The target was a thioesterase domain-containing protein from the Bacteroidota/Chlorobiota group.

Target sequence: MNEIEQKLKIIEESLTKFKFKVSGRVKFHEVDSYSIVHNLQYFYWLEWARIEYLRQLLSRESGKISIYEFPVMSAHAEIDYFNTASFDDAYEVFTRISFIKNSSFGFENIIRLESGLLLAKASIVLVNINFKTRQPERISDEIRELVRNYEGENVLFID

Starting minibinder sequence: GRIDLSENVPPFHMKVNGRRFLVERLAVEGDLALARISRITPDGLRPINEDEFPIDSLFLGAAEVVLRLVAADDPDFAN

Predicted starting complex, target first:
Amino acid sequence: MNEIEQKLKIIEESLTKFKFKVSGRVKFHEVDSYSIVHNLQYFYWLEWARIEYLRQLLSRESGKISIYEFPVMSAHAEIDYFNTASFDDAYEVFTRISFIKNSSFGFENIIRLESGLLLAKASIVLVNINFKTRQPERISDEIRELVRNYEGENVLFID
Amino acid sequence: GRIDLSENVPPFHMKVNGRRFLVERLAVEGDLALARISRITPDGLRPINEDEFPIDSLFLGAAEVVLRLVAADDPDFAN
Repeated sequence: MNEIEQKLKIIEESLTKFKFKVSGRVKFHEVDSYSIVHNLQYFYWLEWARIEYLRQLLSRESGKISIYEFPVMSAHAEIDYFNTASFDDAYEVFTRISFIKNSSFGFENIIRLESGLLLAKASIVLVNINFKTRQPERISDEIRELVRNYEGENVLFID
Repeated sequence: GRIDLSENVPPFHMKVNGRRFLVERLAVEGDLALARISRITPDGLRPINEDEFPIDSLFLGAAEVVLRLVAADDPDFAN
């Protein structure tokens, strides 16, 4: 089994850790003319998925925490591209928070077609910041409890 | 005016198919952020691009530059 096949098997096995996904269909202009535009489209899908994840997570406190009350700055982003998609393909973006540190936390994402074809694997590390000072700020106990309750054993807390 | 970010705002890293890049947030003036995108090599940082991006879309703007660089190095990447 070659290196790519081993990586794909590990990614497929990790799917059991994901409790959240968003779904869509590839629009005509997302893949029409330019491979570079298509690759950038995965970043838009990843951003959309993170926002939807956070919206549903934060709403579990009866709307007490809005996304605007959780300002973040990017620290690291990683993406591995495996396959492309065609117009009208049905795709899924799996999303989870994989770790929380003092001020930083990480998302893991898997993008695949409903058929099971892997399109991309990604991760991003975000840092909670203070609006005024723009410095890293400890992630609140409220958010930590929401993540712990939602992700359970699949999230690593590093304090 | 212009607000210097280089001492107080850490850079961020971007990795695409194993290729590593550093994005430094240098300054902000109005709605624009000045950023420098560099390749990370064993010999150090190799600056590629220094440009202004809308502050609210710096991450995606930097991602577009990085993706063009990866595609230039690997014709199969855009497949």

All structures and outcomes were computed, so statements about binding are predictions untested by experiment.

Trial 1 applied Val9Lys + Leu67Arg + Ala71Glu to the starting binder. Loop residue Val9 touched the target's Met73, and helical Leu67 lay against its Asn39, Leu40, Phe43 and Tyr81. Ala71 had no stable contact. The calculation strongly disfavored the variant and could not place it reliably. Putting charges into two nonpolar contacts was a likely cause.

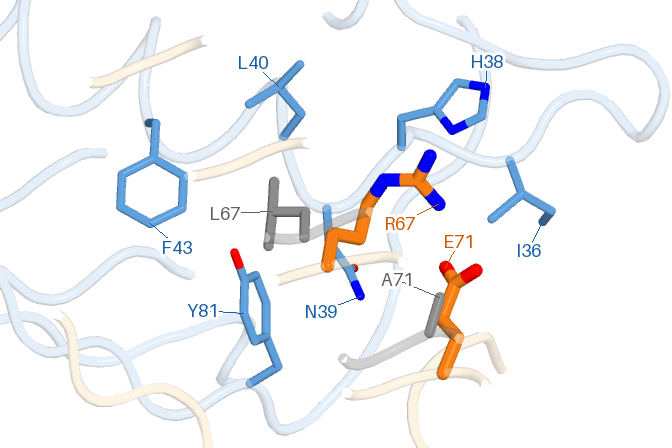
Leu67Arg and Ala71Glu near target Asn39, Leu40, Phe43 and Tyr81, with old side chains gray, new ones orange and target residues blue. These views use one predicted model apiece and draw its polar contacts as dashes; only those that persist from model to model count as bonds in the text.

Trial 2 tested Leu60Arg + Phe77Leu + Ala78Tyr. Helical Leu60 rested on target Phe43 and Tyr44. In the binder's terminal loop, Phe77 touched target Asn39 and Tyr81, while Ala78 grazed Asn39. This set was disfavored. Arg60 formed a salt bridge with target Glu47 but left Phe43, Leu77 kept only Tyr81, and Tyr78 hydrogen-bonded to Asn39 and reached target residues 81–84. These additions apparently did not repay the lost packing.

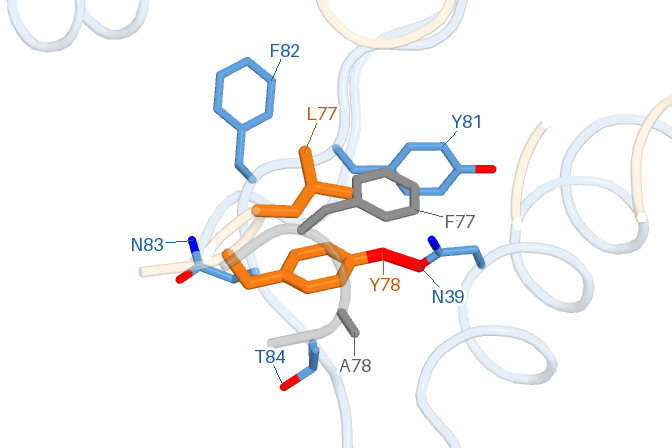
Ala78Tyr and Phe77Leu beside target Asn39 and Tyr81 through Thr84, with the old binder overlaid on the new pose.

Trial 3 combined Leu67Val + Phe77Gln + Ala78Tyr, all at positions near target Asn39. The calculation disfavored the combination. Tyr78 again hydrogen-bonded to Asn39, but the shorter Val67 lost target Leu40 and Tyr81, and Gln77 held no stable contact. Thinner hydrophobic cover probably explained the decline.

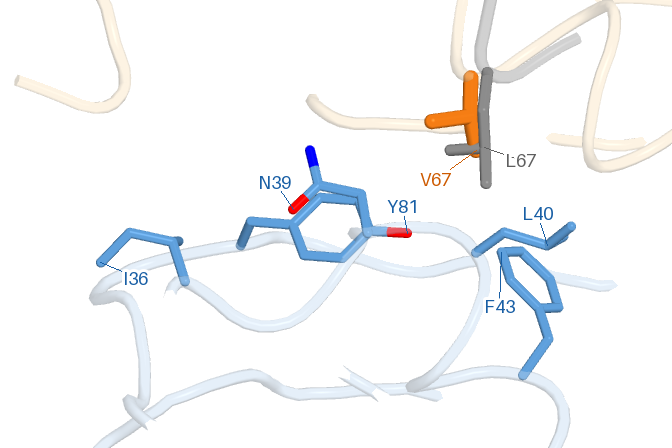
Leu67Val among target Asn39, Leu40, Phe43 and Tyr81.

Trial 4 introduced Ser6Lys + Phe12Met + Phe59Met. Ser6 lay off the interface, Phe12 in the binder's first strand touched target Ala75, and helical Phe59 met target Phe43, Ser74, Ala77 and Ile124. The variant was favored and became the current lead. Met12 added Ser74, Met59 kept all its partners except Ser74, and Lys6 remained free. Binder Pro10 and Ile55 also reached target Met73 and Arg134, respectively. Flexible methionines may have fitted better than rigid rings, although no edit was isolated.

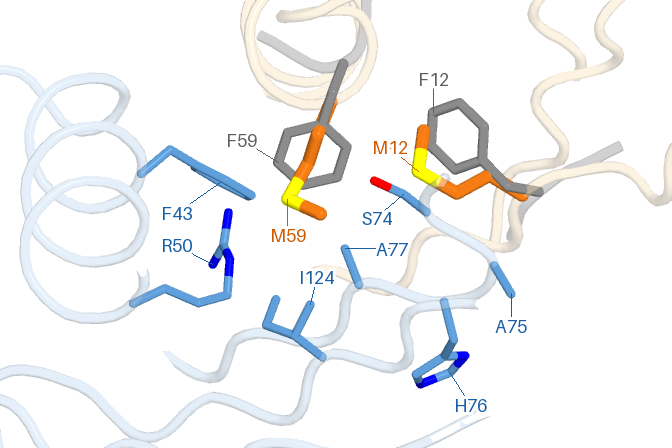
Phe59Met and Phe12Met near target Phe43, Ser74, Ala75, Ala77 and Ile124.

Trial 5 made Met14Phe + Arg25Val + Leu60Ala in the current lead. Met14 brushed target Phe43 and Ala77, and Leu60 covered Phe43 and Tyr44. From the binder's second strand, Arg25 touched target Met73 and hydrogen-bonded to the Ser74 backbone. The result was heavily disfavored, with no dependable binding pose. Valine could not supply that hydrogen bond, and alanine probably left the aromatic patch uncovered.

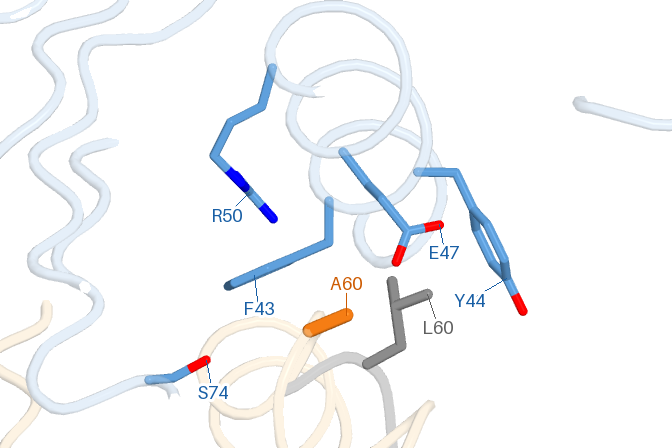
Leu60Ala near target Phe43 and Tyr44, with the variant overlaid on the earlier pose.

Trial 6 paired His13Tyr + Leu60Tyr. His13 made backbone hydrogen bonds with target Ala75 and Ala77, pairing the two proteins' strands, while Leu60 sat on target Phe43 and Tyr44. The calculation disfavored the pair by a wide margin. Tyr13 preserved the pairing, but Tyr60 moved to target Glu47, Val72, Ser74 and Leu126, and binder Lys15 lost its salt bridge to target Glu78. The larger ring may not have fitted leucine's site.

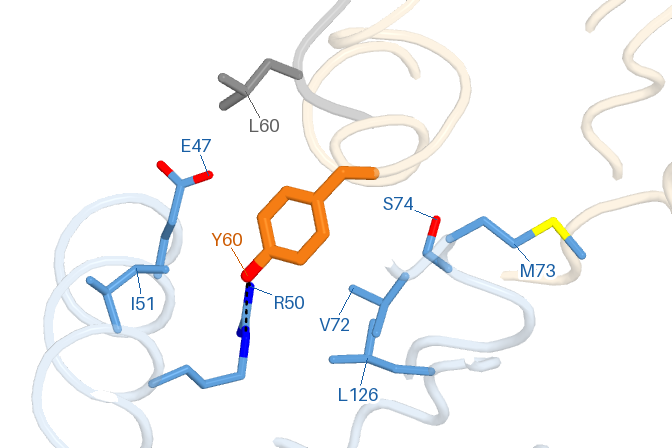
Leu60Tyr near target Glu47, Val72, Ser74 and Leu126, with the old binder overlaid on the new pose.

Trial 7 examined Lys15Leu + Arg25Glu. Lys15 paired through its backbone with target Ala77 and Ile79 and formed a salt bridge with Glu78, while Arg25 engaged target Met73 and Ser74. The edits were strongly disfavored, and the binder's placement became uncertain. Losing both side-chain polar links plausibly loosened its hold on the target strand.

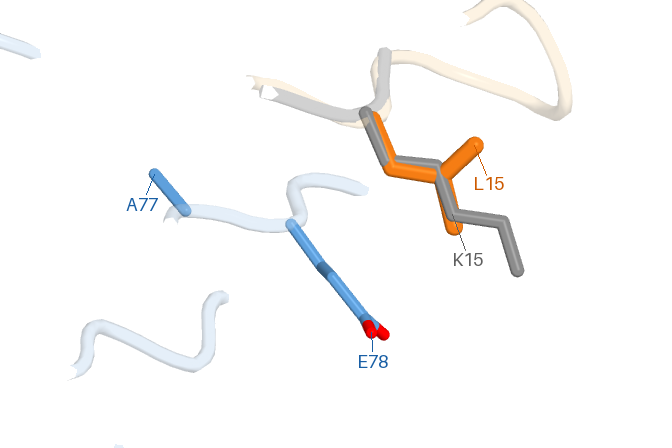
Lys15Leu beside target Ala77 and Glu78.

Trial 8 comprised Val9Tyr + Ala63Asp + Glu64Tyr. Val9 touched target Met73, while the helical Ala63 and Glu64 touched target Phe43 and Leu40, respectively. This variant was sharply disfavored and yielded no trustworthy complex. A carboxylate against Phe43 was one likely liability, though either tyrosine could also have crowded the interface.

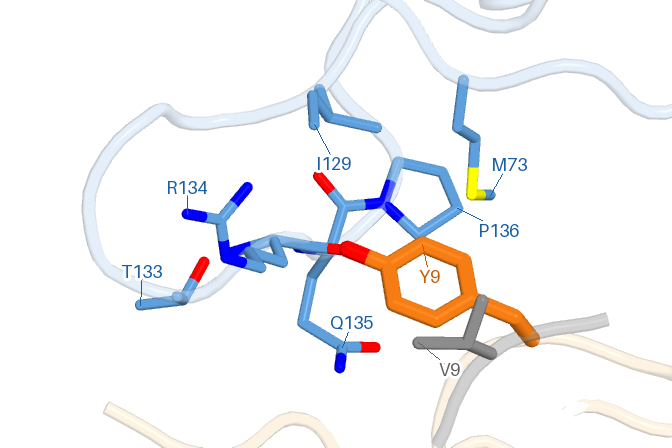
Val9Tyr near target Met73, Arg134 and Gln135, with the variant overlaid on the earlier pose.

Trial 9 changed the binder's pairing strand with Met12Arg + Lys15Gly. Met12 lay on target Ser74 and Ala75, and Lys15 bridged to target Glu78. The calculation strongly disfavored the change and settled on no reliable arrangement. Glycine removed the bridging side chain and may also have destabilized the strand.

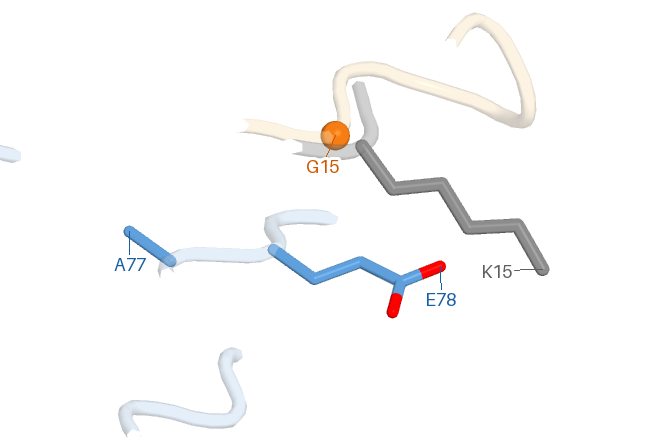
Lys15Gly beside target Ala77 and Glu78.

Trial 10 tested Met12Arg + Leu60Phe, replacing the residues on target Ser74 and Ala75 and on target Phe43 and Tyr44. It was disfavored by a large margin. Arg12 hydrogen-bonded to the Ser74 backbone but left Ala75, while binder Arg25 lost its own bond to Ser74. Phe60 kept both aromatic partners and added target Glu47. Competition between the arginines or extra bulk at position 60 could have been responsible.

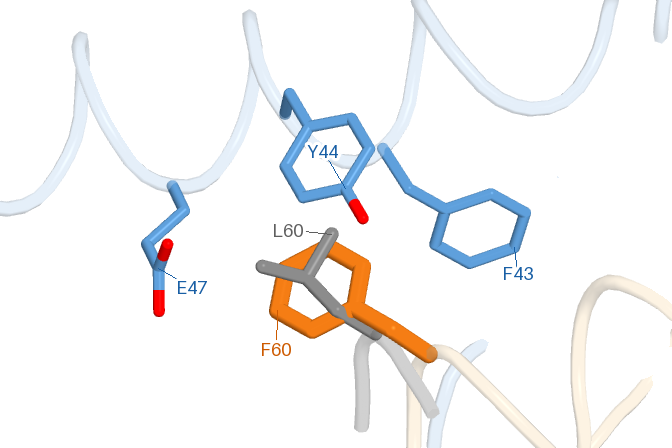
Leu60Phe against target Phe43, Tyr44 and Glu47.

Trial 11 introduced Val28Ile + Leu69Glu, in the binder's second strand and helix. Neither original residue had a stable target contact. The calculation favored this variant, which became the current lead. Ile28 only grazed target Arg134, and Glu69 touched no target residue consistently. Further away, binder Ala78 and Asn79 gained hydrogen bonds to target Asn39 and Ile36, respectively. The edits' own contacts did not explain the gain, which may have been indirect.

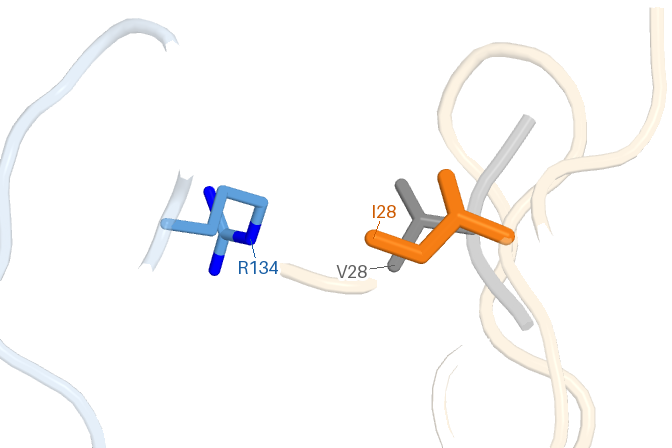
Val28Ile near target Arg134.

Trial 12 applied Lys15Gly + Glu64Gln to that lead, in which Lys15 bridged to target Glu78 and Glu64 touched target Leu40. The pair was heavily disfavored. Gly15 retained the backbone pairing but lost Glu78, and Gln64 met target Glu47 instead of Leu40. The binder shifted, and its Met59 left target Phe43. Backbone pairing alone seemed insufficient to preserve the pose.

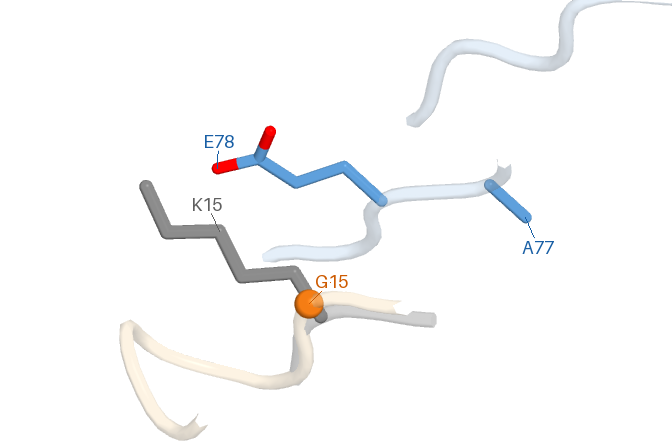
Lys15Gly alongside target Ala77 and Glu78.

Trial 13 combined Met12Leu + Ile28Val + Glu64Arg. Met12 touched target Ser74 and Ala75, Ile28 skimmed target Arg134, and Glu64 met target Leu40. The calculation had no clear preference, so the current lead stayed. Leu12 kept both partners and added target His76, Val28 lost its light contact, and Arg64 still touched Leu40. Position 12 appeared to accept another aliphatic residue, and position 64 either charge.

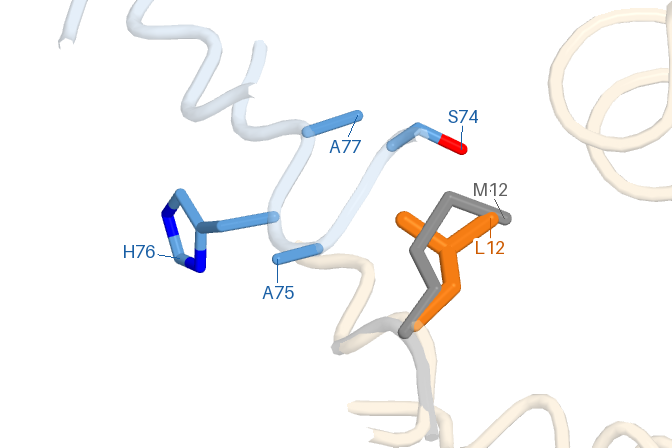
Met12Leu over target Ser74, Ala75 and His76.

Trial 14 made Asn8Lys + Met14Gln + Asn17Ser. Asn8 grazed target Gln135, and Met14 touched target Ala77. Just beyond the binder's first strand, Asn17 hydrogen-bonded to the backbones of target Ile79 and Tyr81. The set was strongly disfavored, leaving the pose unresolved. Serine may have been too short to reach Tyr81, and glutamine too polar for position 14.

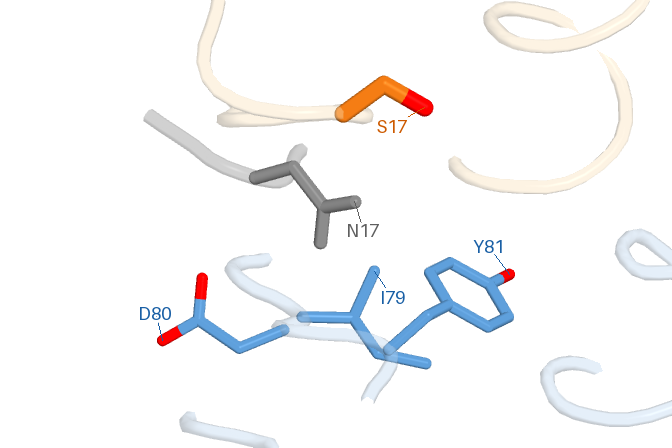
Asn17Ser near target Ile79, Asp80 and Tyr81, with the variant overlaid on the earlier pose.

Trial 15 tested His13Val + Lys15Asp + Met59Gln. His13 and Lys15 paired with the target strand, and Met59 lay against target Phe43, Ala77 and Ile124. The calculation heavily disfavored these edits and found no convincing placement. Aspartate, a poor strand former, would have faced target Glu78, while glutamine would have brought polarity into a hydrophobic site.

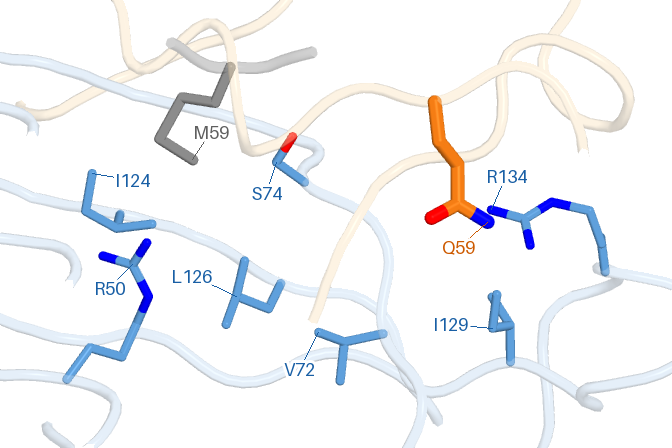
Met59Gln near target Ser74, Ile124 and Leu126, with the variant overlaid on the earlier pose.

Trial 16 paired Leu67Met + Phe77Met. Both original residues touched target Asn39 and Tyr81, and Leu67 also reached Leu40 and Phe43. The variant was neither favored nor disfavored, and the current lead was retained. Met67 lost only Leu40, while Met77 kept Tyr81 and made a backbone hydrogen bond to Asn39. Methionine apparently preserved enough nonpolar cover.

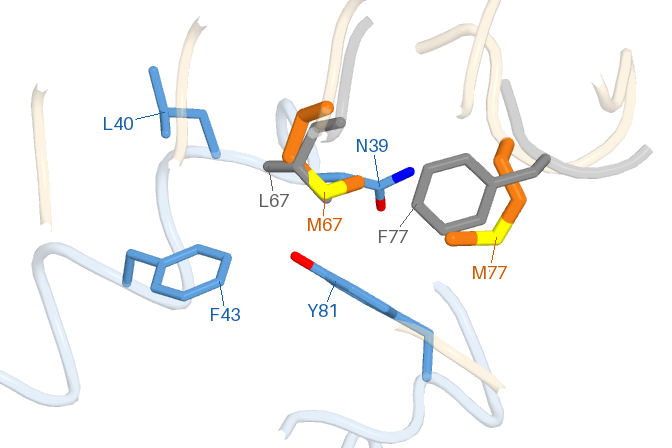
Leu67Met and Phe77Met near target Asn39, Leu40, Phe43 and Tyr81.

Trial 17 comprised Lys15Glu + Met59Leu + Phe77Tyr. On the target, Lys15 engaged Glu78, Met59 touched Phe43, Ala77 and Ile124, and Phe77 met Asn39 and Tyr81. The calculation disfavored the combination. Glu15 kept the backbone pairing but sat near the like-charged Glu78, and Leu59 and Tyr77 made only glancing contacts. Repulsion and looser packing probably both contributed.

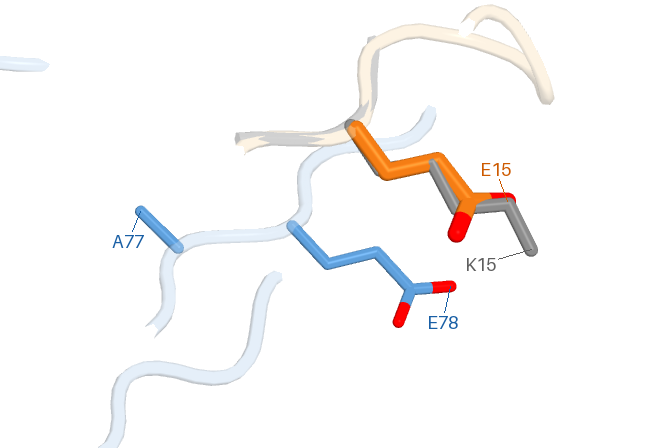
Lys15Glu beside target Ala77 and Glu78.

Trial 18 applied Asn17Val + Leu60Glu + Leu67Phe. Asn17 bonded to target Ile79 and Tyr81, while Leu60 and Leu67 flanked target Phe43. This variant was strongly disfavored. Val17 lost both hydrogen bonds, and Glu60 bridged to target Arg50 but approached the like-charged Glu47. Phe67 gained target Ile36 and Ile79 while losing Tyr81. The lost bonds and the charge on the aromatic patch likely outweighed the additions.

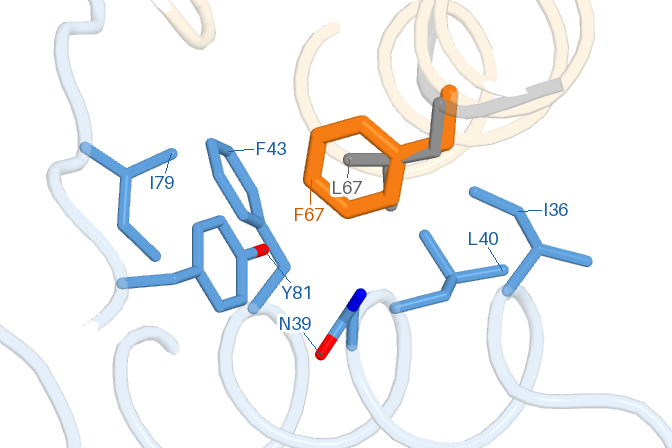
Leu67Phe among target Ile36, Asn39, Leu40, Phe43, Ile79 and Tyr81.

The best design overall came from trial 11. It carried Ser6Lys + Phe12Met + Val28Ile + Phe59Met + Leu69Glu, was favored over the starting binder, and had a confidently predicted interface.

Final sequence: GRIDLKENVPPMHMKVNGRRFLVERLAIEGDLALARISRITPDGLRPINEDEFPIDSLMLGAAEVVLREVAADDPDFAN

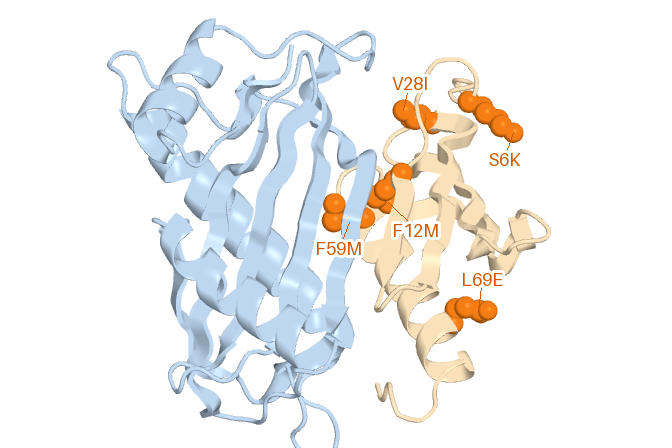
The final complex, with the target pale blue, the binder pale orange and side chains that differ from the start as orange spheres.

Although edits were always tested in groups, the predictions favored a consistent interface. Binder residues 13, 15 and 17 paired through their backbones with target Ala75, Ala77 and Ile79. The preferred supporting side chains were lysine at 15 opposite target Glu78, asparagine at 17 for the Tyr81 backbone, and arginine at 25 for the Ser74 backbone. Methionine or leucine suited position 12.

Around target Phe43 and Tyr81, the predictions favored nonpolar side chains of fitting size: methionine at binder position 59, leucine at 60, alanine at 63, leucine or methionine at 67, and phenylalanine or methionine at 77. Every variant that replaced Lys15, Asn17, Arg25 or Leu60 was disfavored. The calculations also argued against arginine at 12, charged or polar groups on the hydrophobic patch, and trading that packing for new salt bridges or peripheral contacts.